The target is a RidA family protein from Yersinia.

Target sequence: MTELVLINSTSGQPPAGHYSHAVCAGGMVYLSGQLPVTAQGVALSQQPFDFQVRQVFANIEGILADCHCNLTSLVQVRVYLCDIALWPQFNVLYAEWLGPHKPARCVVPVPTLHHDLALEIEAVAMLPA

Starting minibinder: MTRREQLNEQADGLIEFAEAHRLPEYLIEAMEEGFEFFREEFPDDNETYGELVDTVAKLARRLAQ

All structures and binding outcomes here are computed, and none has been measured.

Relative to the starting template, a design with lysine in place of Glu32 and alanine in place of Gly50 is expected to bind about the same. Neither binder position holds a steady target contact before or after, which may explain the tolerance.

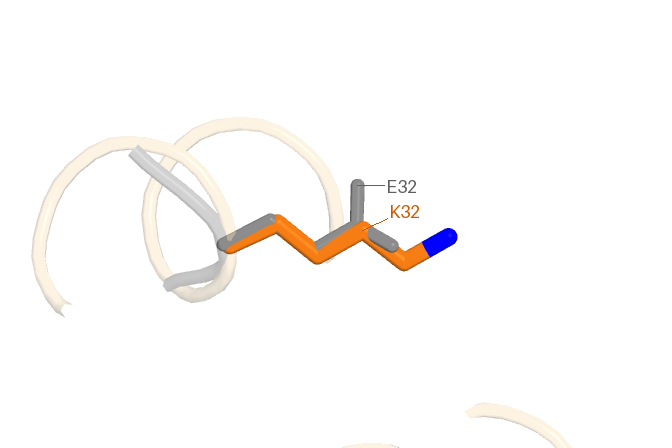
Lysine in place of Glu32, with old side chains gray, new ones orange and target residues blue, though none is close enough to draw here. Throughout, dashed lines are the polar contacts of just the one model drawn; the discussion ignores those that don't recur across predictions.

Carrying aspartate in place of Tyr26 and valine in place of Phe38, the binder is predicted to interact far more weakly, with no reliable placement. The tyrosine lies against target Ala95, Gly99 and Pro100, and the phenylalanine against target Pro88. Rings suit proline's nonpolar surface, so either loss could matter.

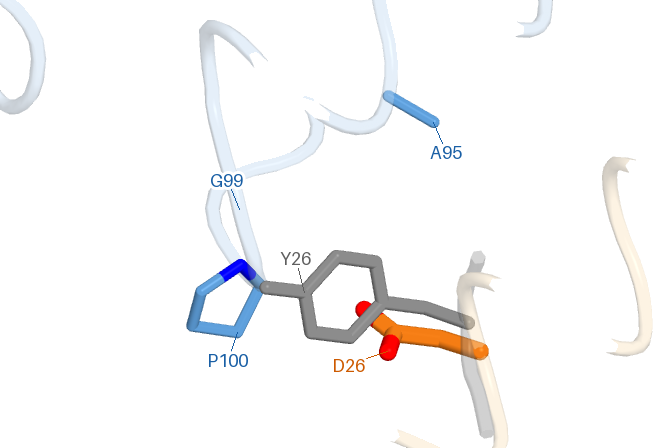
Aspartate in place of Tyr26, overlaid on the template's pose beside target Ala95, Gly99 and Pro100.

Introducing leucine in place of Phe37 and arginine in place of Glu51 sharply lowers predicted affinity, leaving the pose uncertain. Leucine may cover target Trp87 and Pro88 less well than the ring does, but the charge reversal at binder position 51, which grazes target Gln89, could also be responsible.

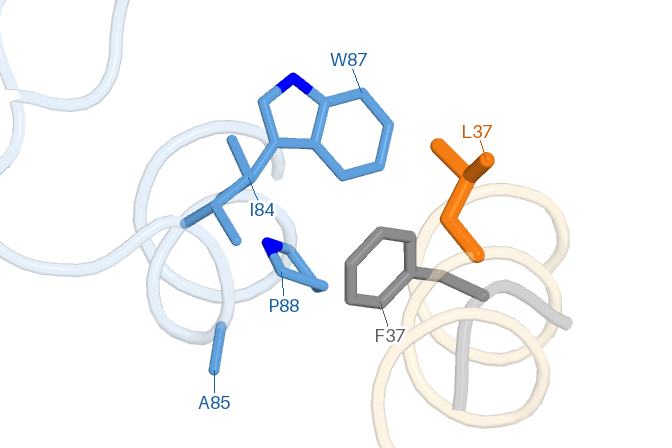
Leucine in place of Phe37, overlaid on the template's pose beside target Ile84, Ala85, Trp87 and Pro88.

Isoleucine in place of Phe38, again with arginine in place of Glu51, is predicted to reduce affinity greatly. No dependable pose emerges. The cause could be the ring lost from target Pro88, the arginine, or both.

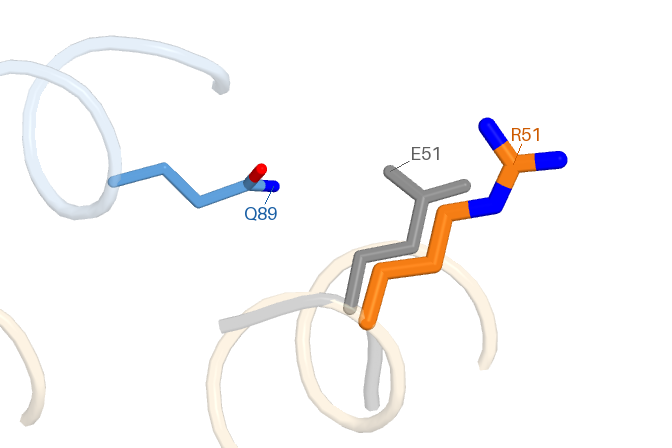
Arginine in place of Glu51, overlaid on the template's pose beside target Gln89.

The computed call for isoleucine in place of Leu59 and lysine in place of Arg62 is a gain, making this the template. In the binder's third helix, Ile59 reaches target Val92 and Leu93 as well as the leucine's partner, Glu96, suggesting a better nonpolar fit. Lys62 keeps the salt bridge to target Glu96 and stays near the like-charged target Arg54. Binder Lys58 also pairs with target Asp50. Neither edit can take sole credit.

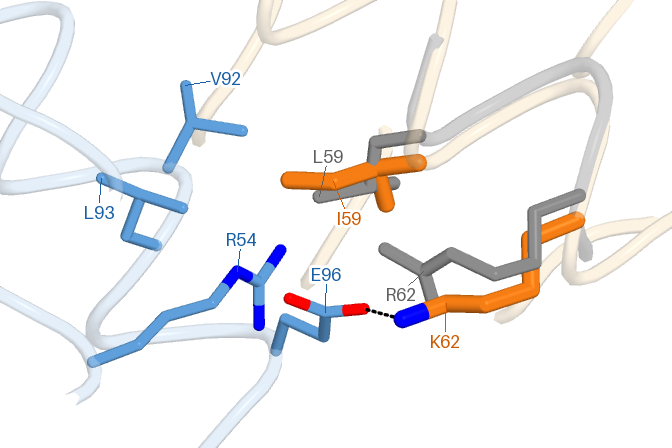
Isoleucine in place of Leu59 and lysine in place of Arg62, with target Arg54, Val92, Leu93 and Glu96.

The design with alanine in place of Glu16 and serine in place of Glu51 is predicted to bind about as well as the template. Binder position 16 stays out of contact. Ser51 hydrogen-bonds to target Gln89, with no evident benefit.

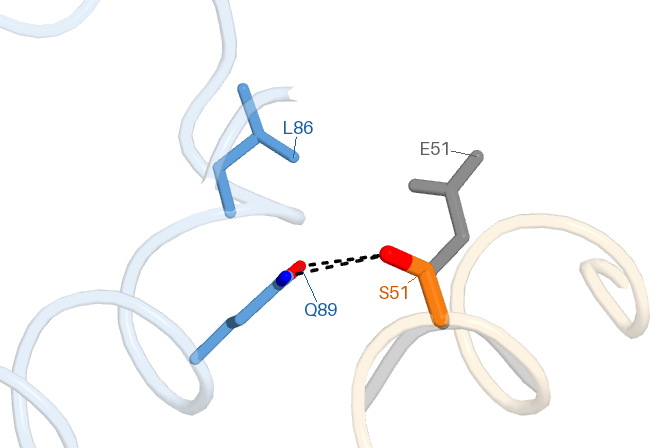
Serine in place of Glu51, with target Leu86 and Gln89.

With glutamine in place of Glu51 and methionine in place of Leu52, the binder is expected to bind much as the template does. Gln51 only brushes target Leu86 and Gln89, like the glutamate. Met52 adds target Val92 to the leucine's partners, Pro88 and Gln89, so an extra contact need not help.

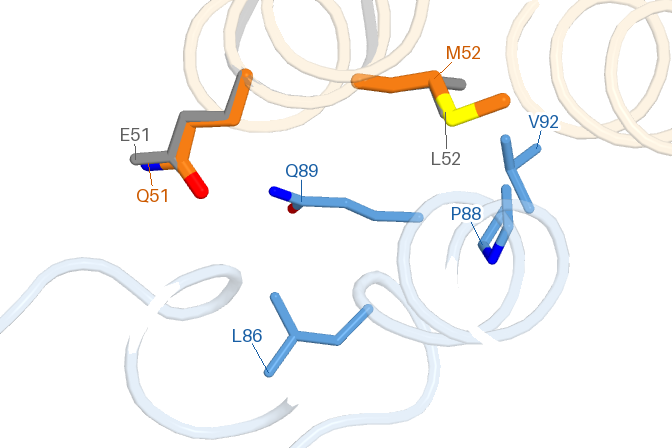
Methionine in place of Leu52 and glutamine in place of Glu51, with target Leu86, Pro88, Gln89 and Val92.

Carrying asparagine in place of Thr55 and tyrosine in place of Ile59, the binder roughly matches the template's predicted strength. Asn55 keeps the hydrogen bond to target Gln89 but loses Leu93, while Tyr59 trades target Val92 and Glu96 for Asp50. New contacts elsewhere, including a salt bridge from binder Glu29 to target Lys102, may offset the losses.

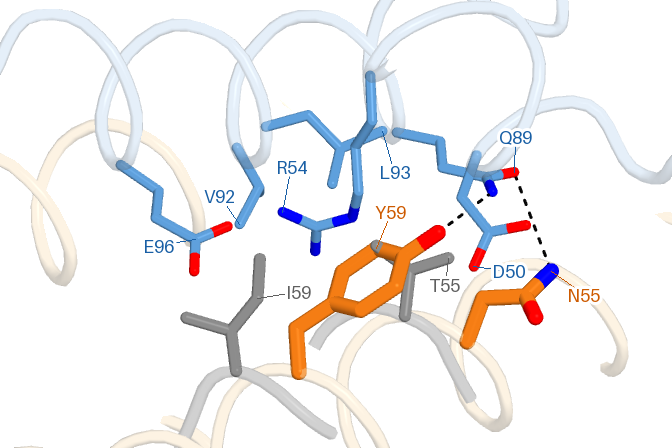
Tyrosine in place of Ile59 and asparagine in place of Thr55, with target Asp50, Arg54, Gln89, Val92, Leu93 and Glu96.

Introducing lysine in place of Glu33 and methionine in place of Ile59 lowers expected affinity substantially. Lys33 loses the glutamate's light touch on target Trp87 and Asn91, and Met59 misses target Leu93. The salt bridge from binder Lys58 to target Asp50 and some nonpolar contacts also disappear, suggesting a wider loosening.

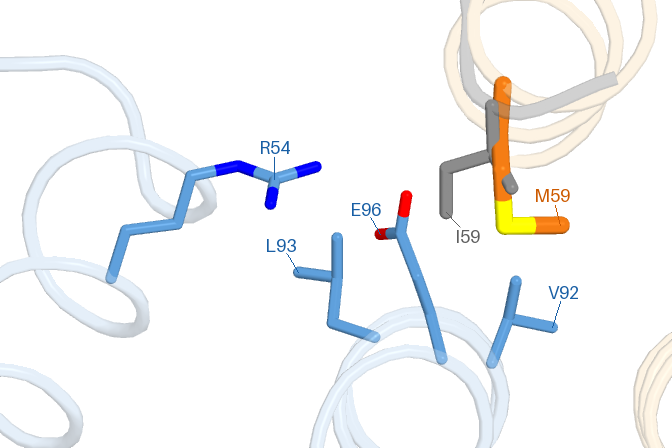
Methionine in place of Ile59, with target Arg54, Val92, Leu93 and Glu96.

Arginine in place of Phe42, with serine in place of Glu51, is predicted to enhance affinity, and both are carried forward. In the binder's loop, Arg42 only skims target Ile84 and Ala85, where the phenylalanine rested, while binder Phe37 gains Ala85. Ser51 just grazes target Gln89. Its earlier neutral showing hints that the arginine matters, but the contacts offer little explanation.

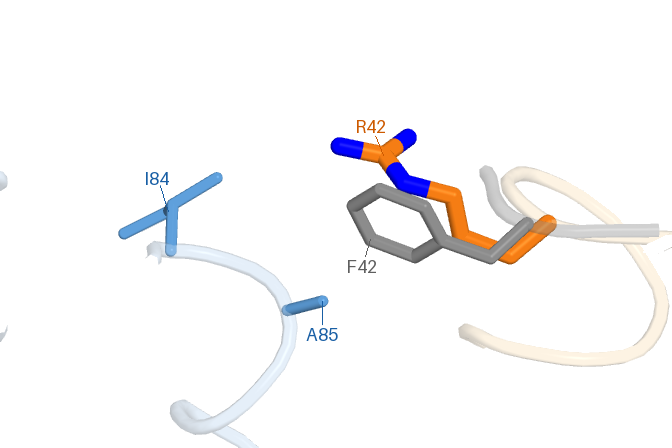
Arginine in place of Phe42, with target Ile84 and Ala85.

The computed call for arginine in place of Tyr26 and leucine in place of Glu33 is a large loss, without a trustworthy pose. The edits remove both the ring covering target Pro100 and the acid near target Trp87 and Asn91, so the cause is ambiguous.

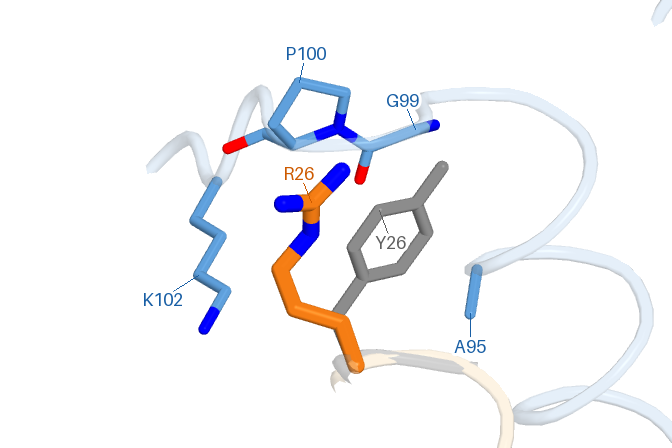
Arginine in place of Tyr26, overlaid on the template's pose beside target Ala95, Gly99, Pro100 and Lys102.

The design with lysine in place of Tyr26 and histidine in place of Phe37 is a far weaker predicted binder. Lys26 gives up the tyrosine's contacts and approaches target Lys102, which may repel it. The smaller, more polar His37 keeps target Trp87 and Pro88 but loses Ala85.

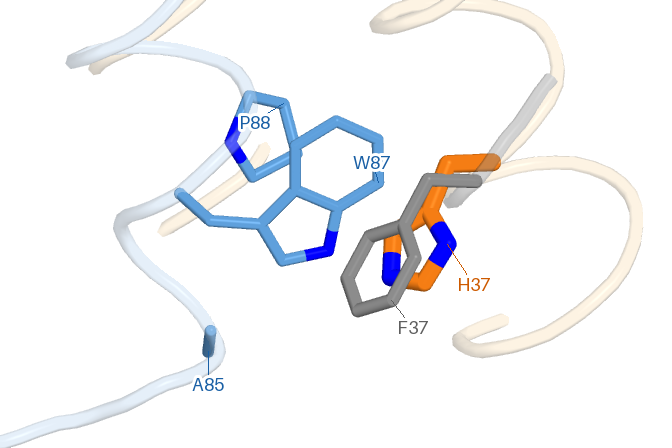
Histidine in place of Phe37, with target Ala85, Trp87 and Pro88.

Relative to the template, a design with phenylalanine in place of Tyr26 and methionine in place of Leu52 is predicted to bind worse. Both retain their target partners, so the contacts don't explain it. Met52 was tolerated earlier, which tentatively points to the missing tyrosine hydroxyl.

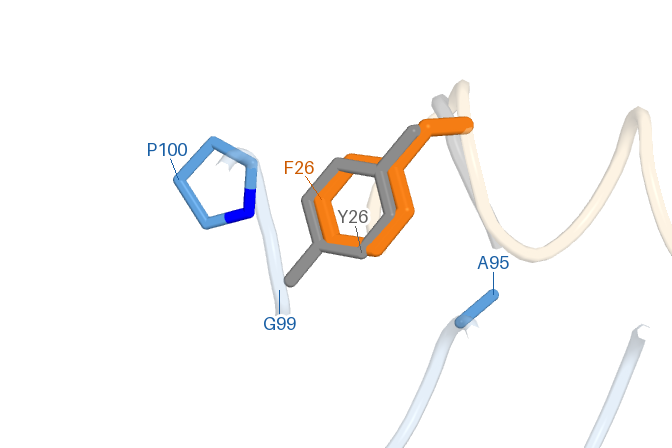
Phenylalanine in place of Tyr26, with target Ala95, Gly99 and Pro100.

Carrying arginine in place of Tyr26 and tyrosine in place of Ala30, the binder forms a weaker modelled interaction. Arg26 only brushes target Gly99, Pro100 and Lys102. Tyr30 meets target Ala95 instead of Val92, and binder Leu27 loses target Ala95 and Glu96, perhaps displaced by the added bulk.

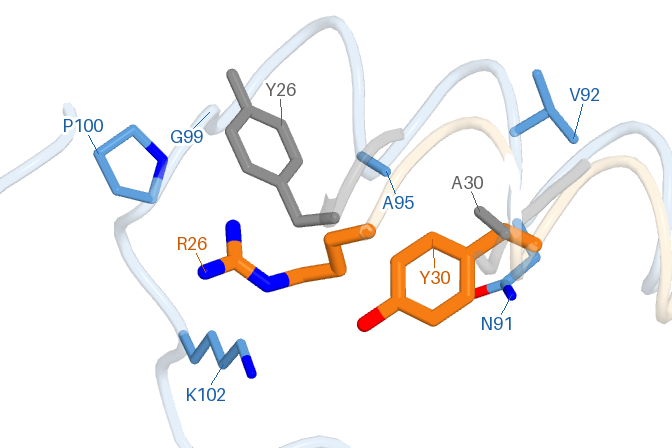
Arginine in place of Tyr26 and tyrosine in place of Ala30, with target Asn91, Val92, Ala95, Gly99, Pro100 and Lys102.

Introducing asparagine in place of Ser51 and phenylalanine in place of Leu52 leaves predicted affinity about level. Asn51 stays at the fringe of target Gln89. Phe52 reaches target Val92 as binder Met31 loses it, possibly an even trade.

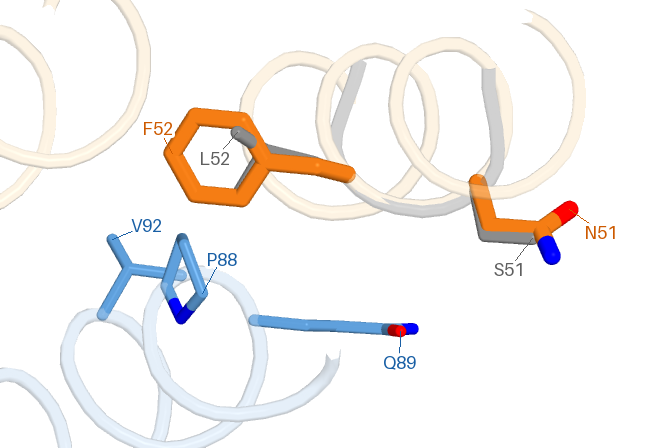
Phenylalanine in place of Leu52 and asparagine in place of Ser51, with target Pro88, Gln89 and Val92.

Tryptophan in place of Phe37, with asparagine in place of Ser51, is predicted to enhance affinity, and this becomes the template. Trp37 meets the same target residues, Ala85, Trp87 and Pro88, and its broader ring may cover them more fully. Asn51 still hardly reaches target Gln89, making tryptophan the likelier contributor, although it is never tested alone.

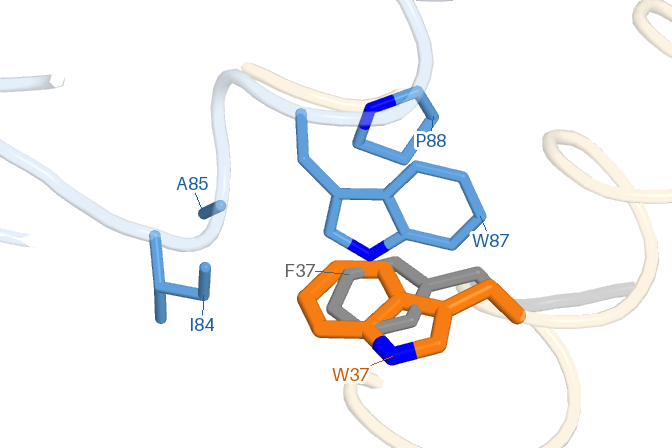
Tryptophan in place of Phe37, with target Ile84, Ala85, Trp87 and Pro88.

The computed call for alanine in place of Leu27 and leucine in place of Lys62 is a heavy loss. Ala27 appears too short to reach target Ala95 and Glu96, and uncharged Leu62 cannot keep the salt bridge to that glutamate.

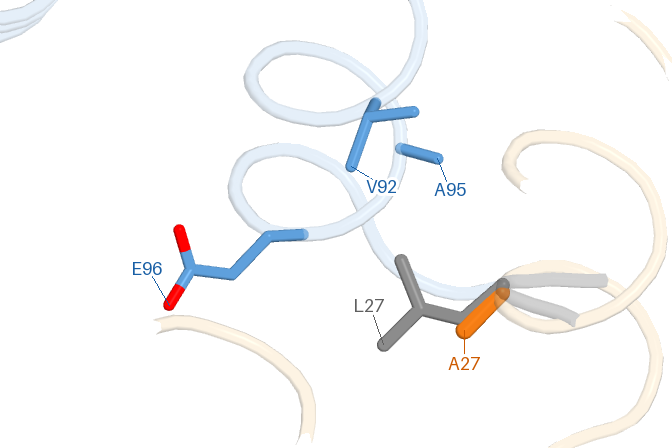
Alanine in place of Leu27, with target Val92, Ala95 and Glu96.

The design with valine in place of Leu27 and arginine in place of Glu33 is a much weaker predicted binder. Neither new residue keeps a steady target contact, and binder Met31 loses target Val92. Valine, like alanine, may lack leucine's reach, though the charge reversal could also contribute.

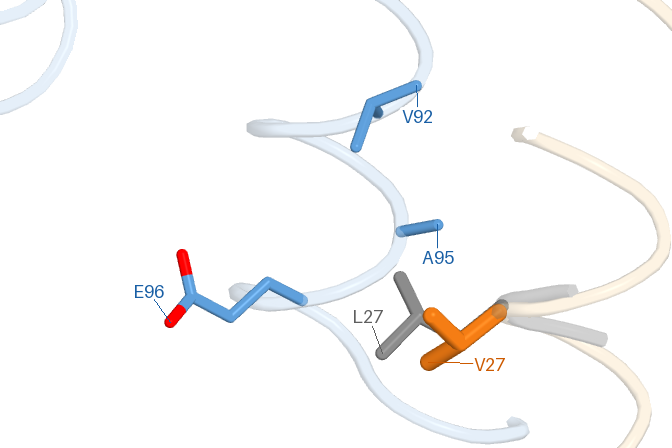
Valine in place of Leu27, with target Val92, Ala95 and Glu96.

The best design carries Trp37, Arg42, Asn51, Ile59 and Lys62. It is predicted to bind far better than the start, with a confidently modelled interface.

Final sequence: MTRREQLNEQADGLIEFAEAHRLPEYLIEAMEEGFEWFREERPDDNETYGNLVDTVAKIARKLAQ

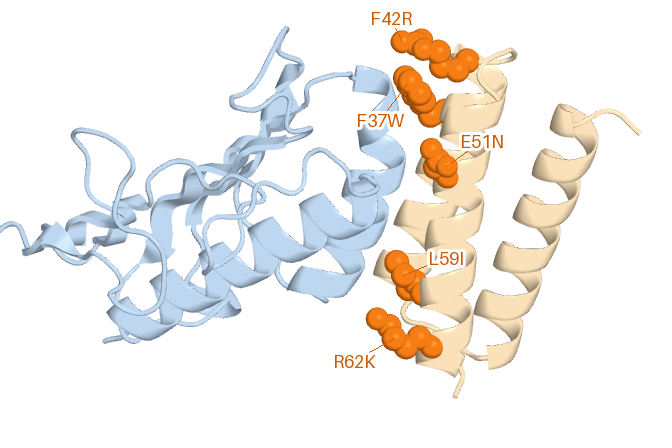
The final complex, with the target pale blue, the binder pale orange and side chains that differ from the start as orange spheres.

The predictions favor a largely nonpolar face, built from the binder's second and third helices, covering the target from Ala85 to Pro100. They favor aromatic rings at both ends: tyrosine at binder position 26 against target Ala95, Gly99 and Pro100, and tryptophan at 37 with phenylalanine at 38 around target Pro88. Between these, binder Leu27 reaches target Ala95 and Glu96, while binder Ala30, Met31, Val56 and Ile59 surround target Val92. Binder Thr55 hydrogen-bonds to target Gln89, and a positive residue at 62 pairs with target Glu96.

On the binder, position 51 accepts neutral polar residues, 52 accepts several large nonpolar ones, and 42 needs no ring. The predictions argue against replacing Tyr26 or Glu33, shrinking residues 27, 37 or 38, putting arginine at 51, or removing the charge at 62. Because every edit comes paired with another, each of these preferences remains an inference.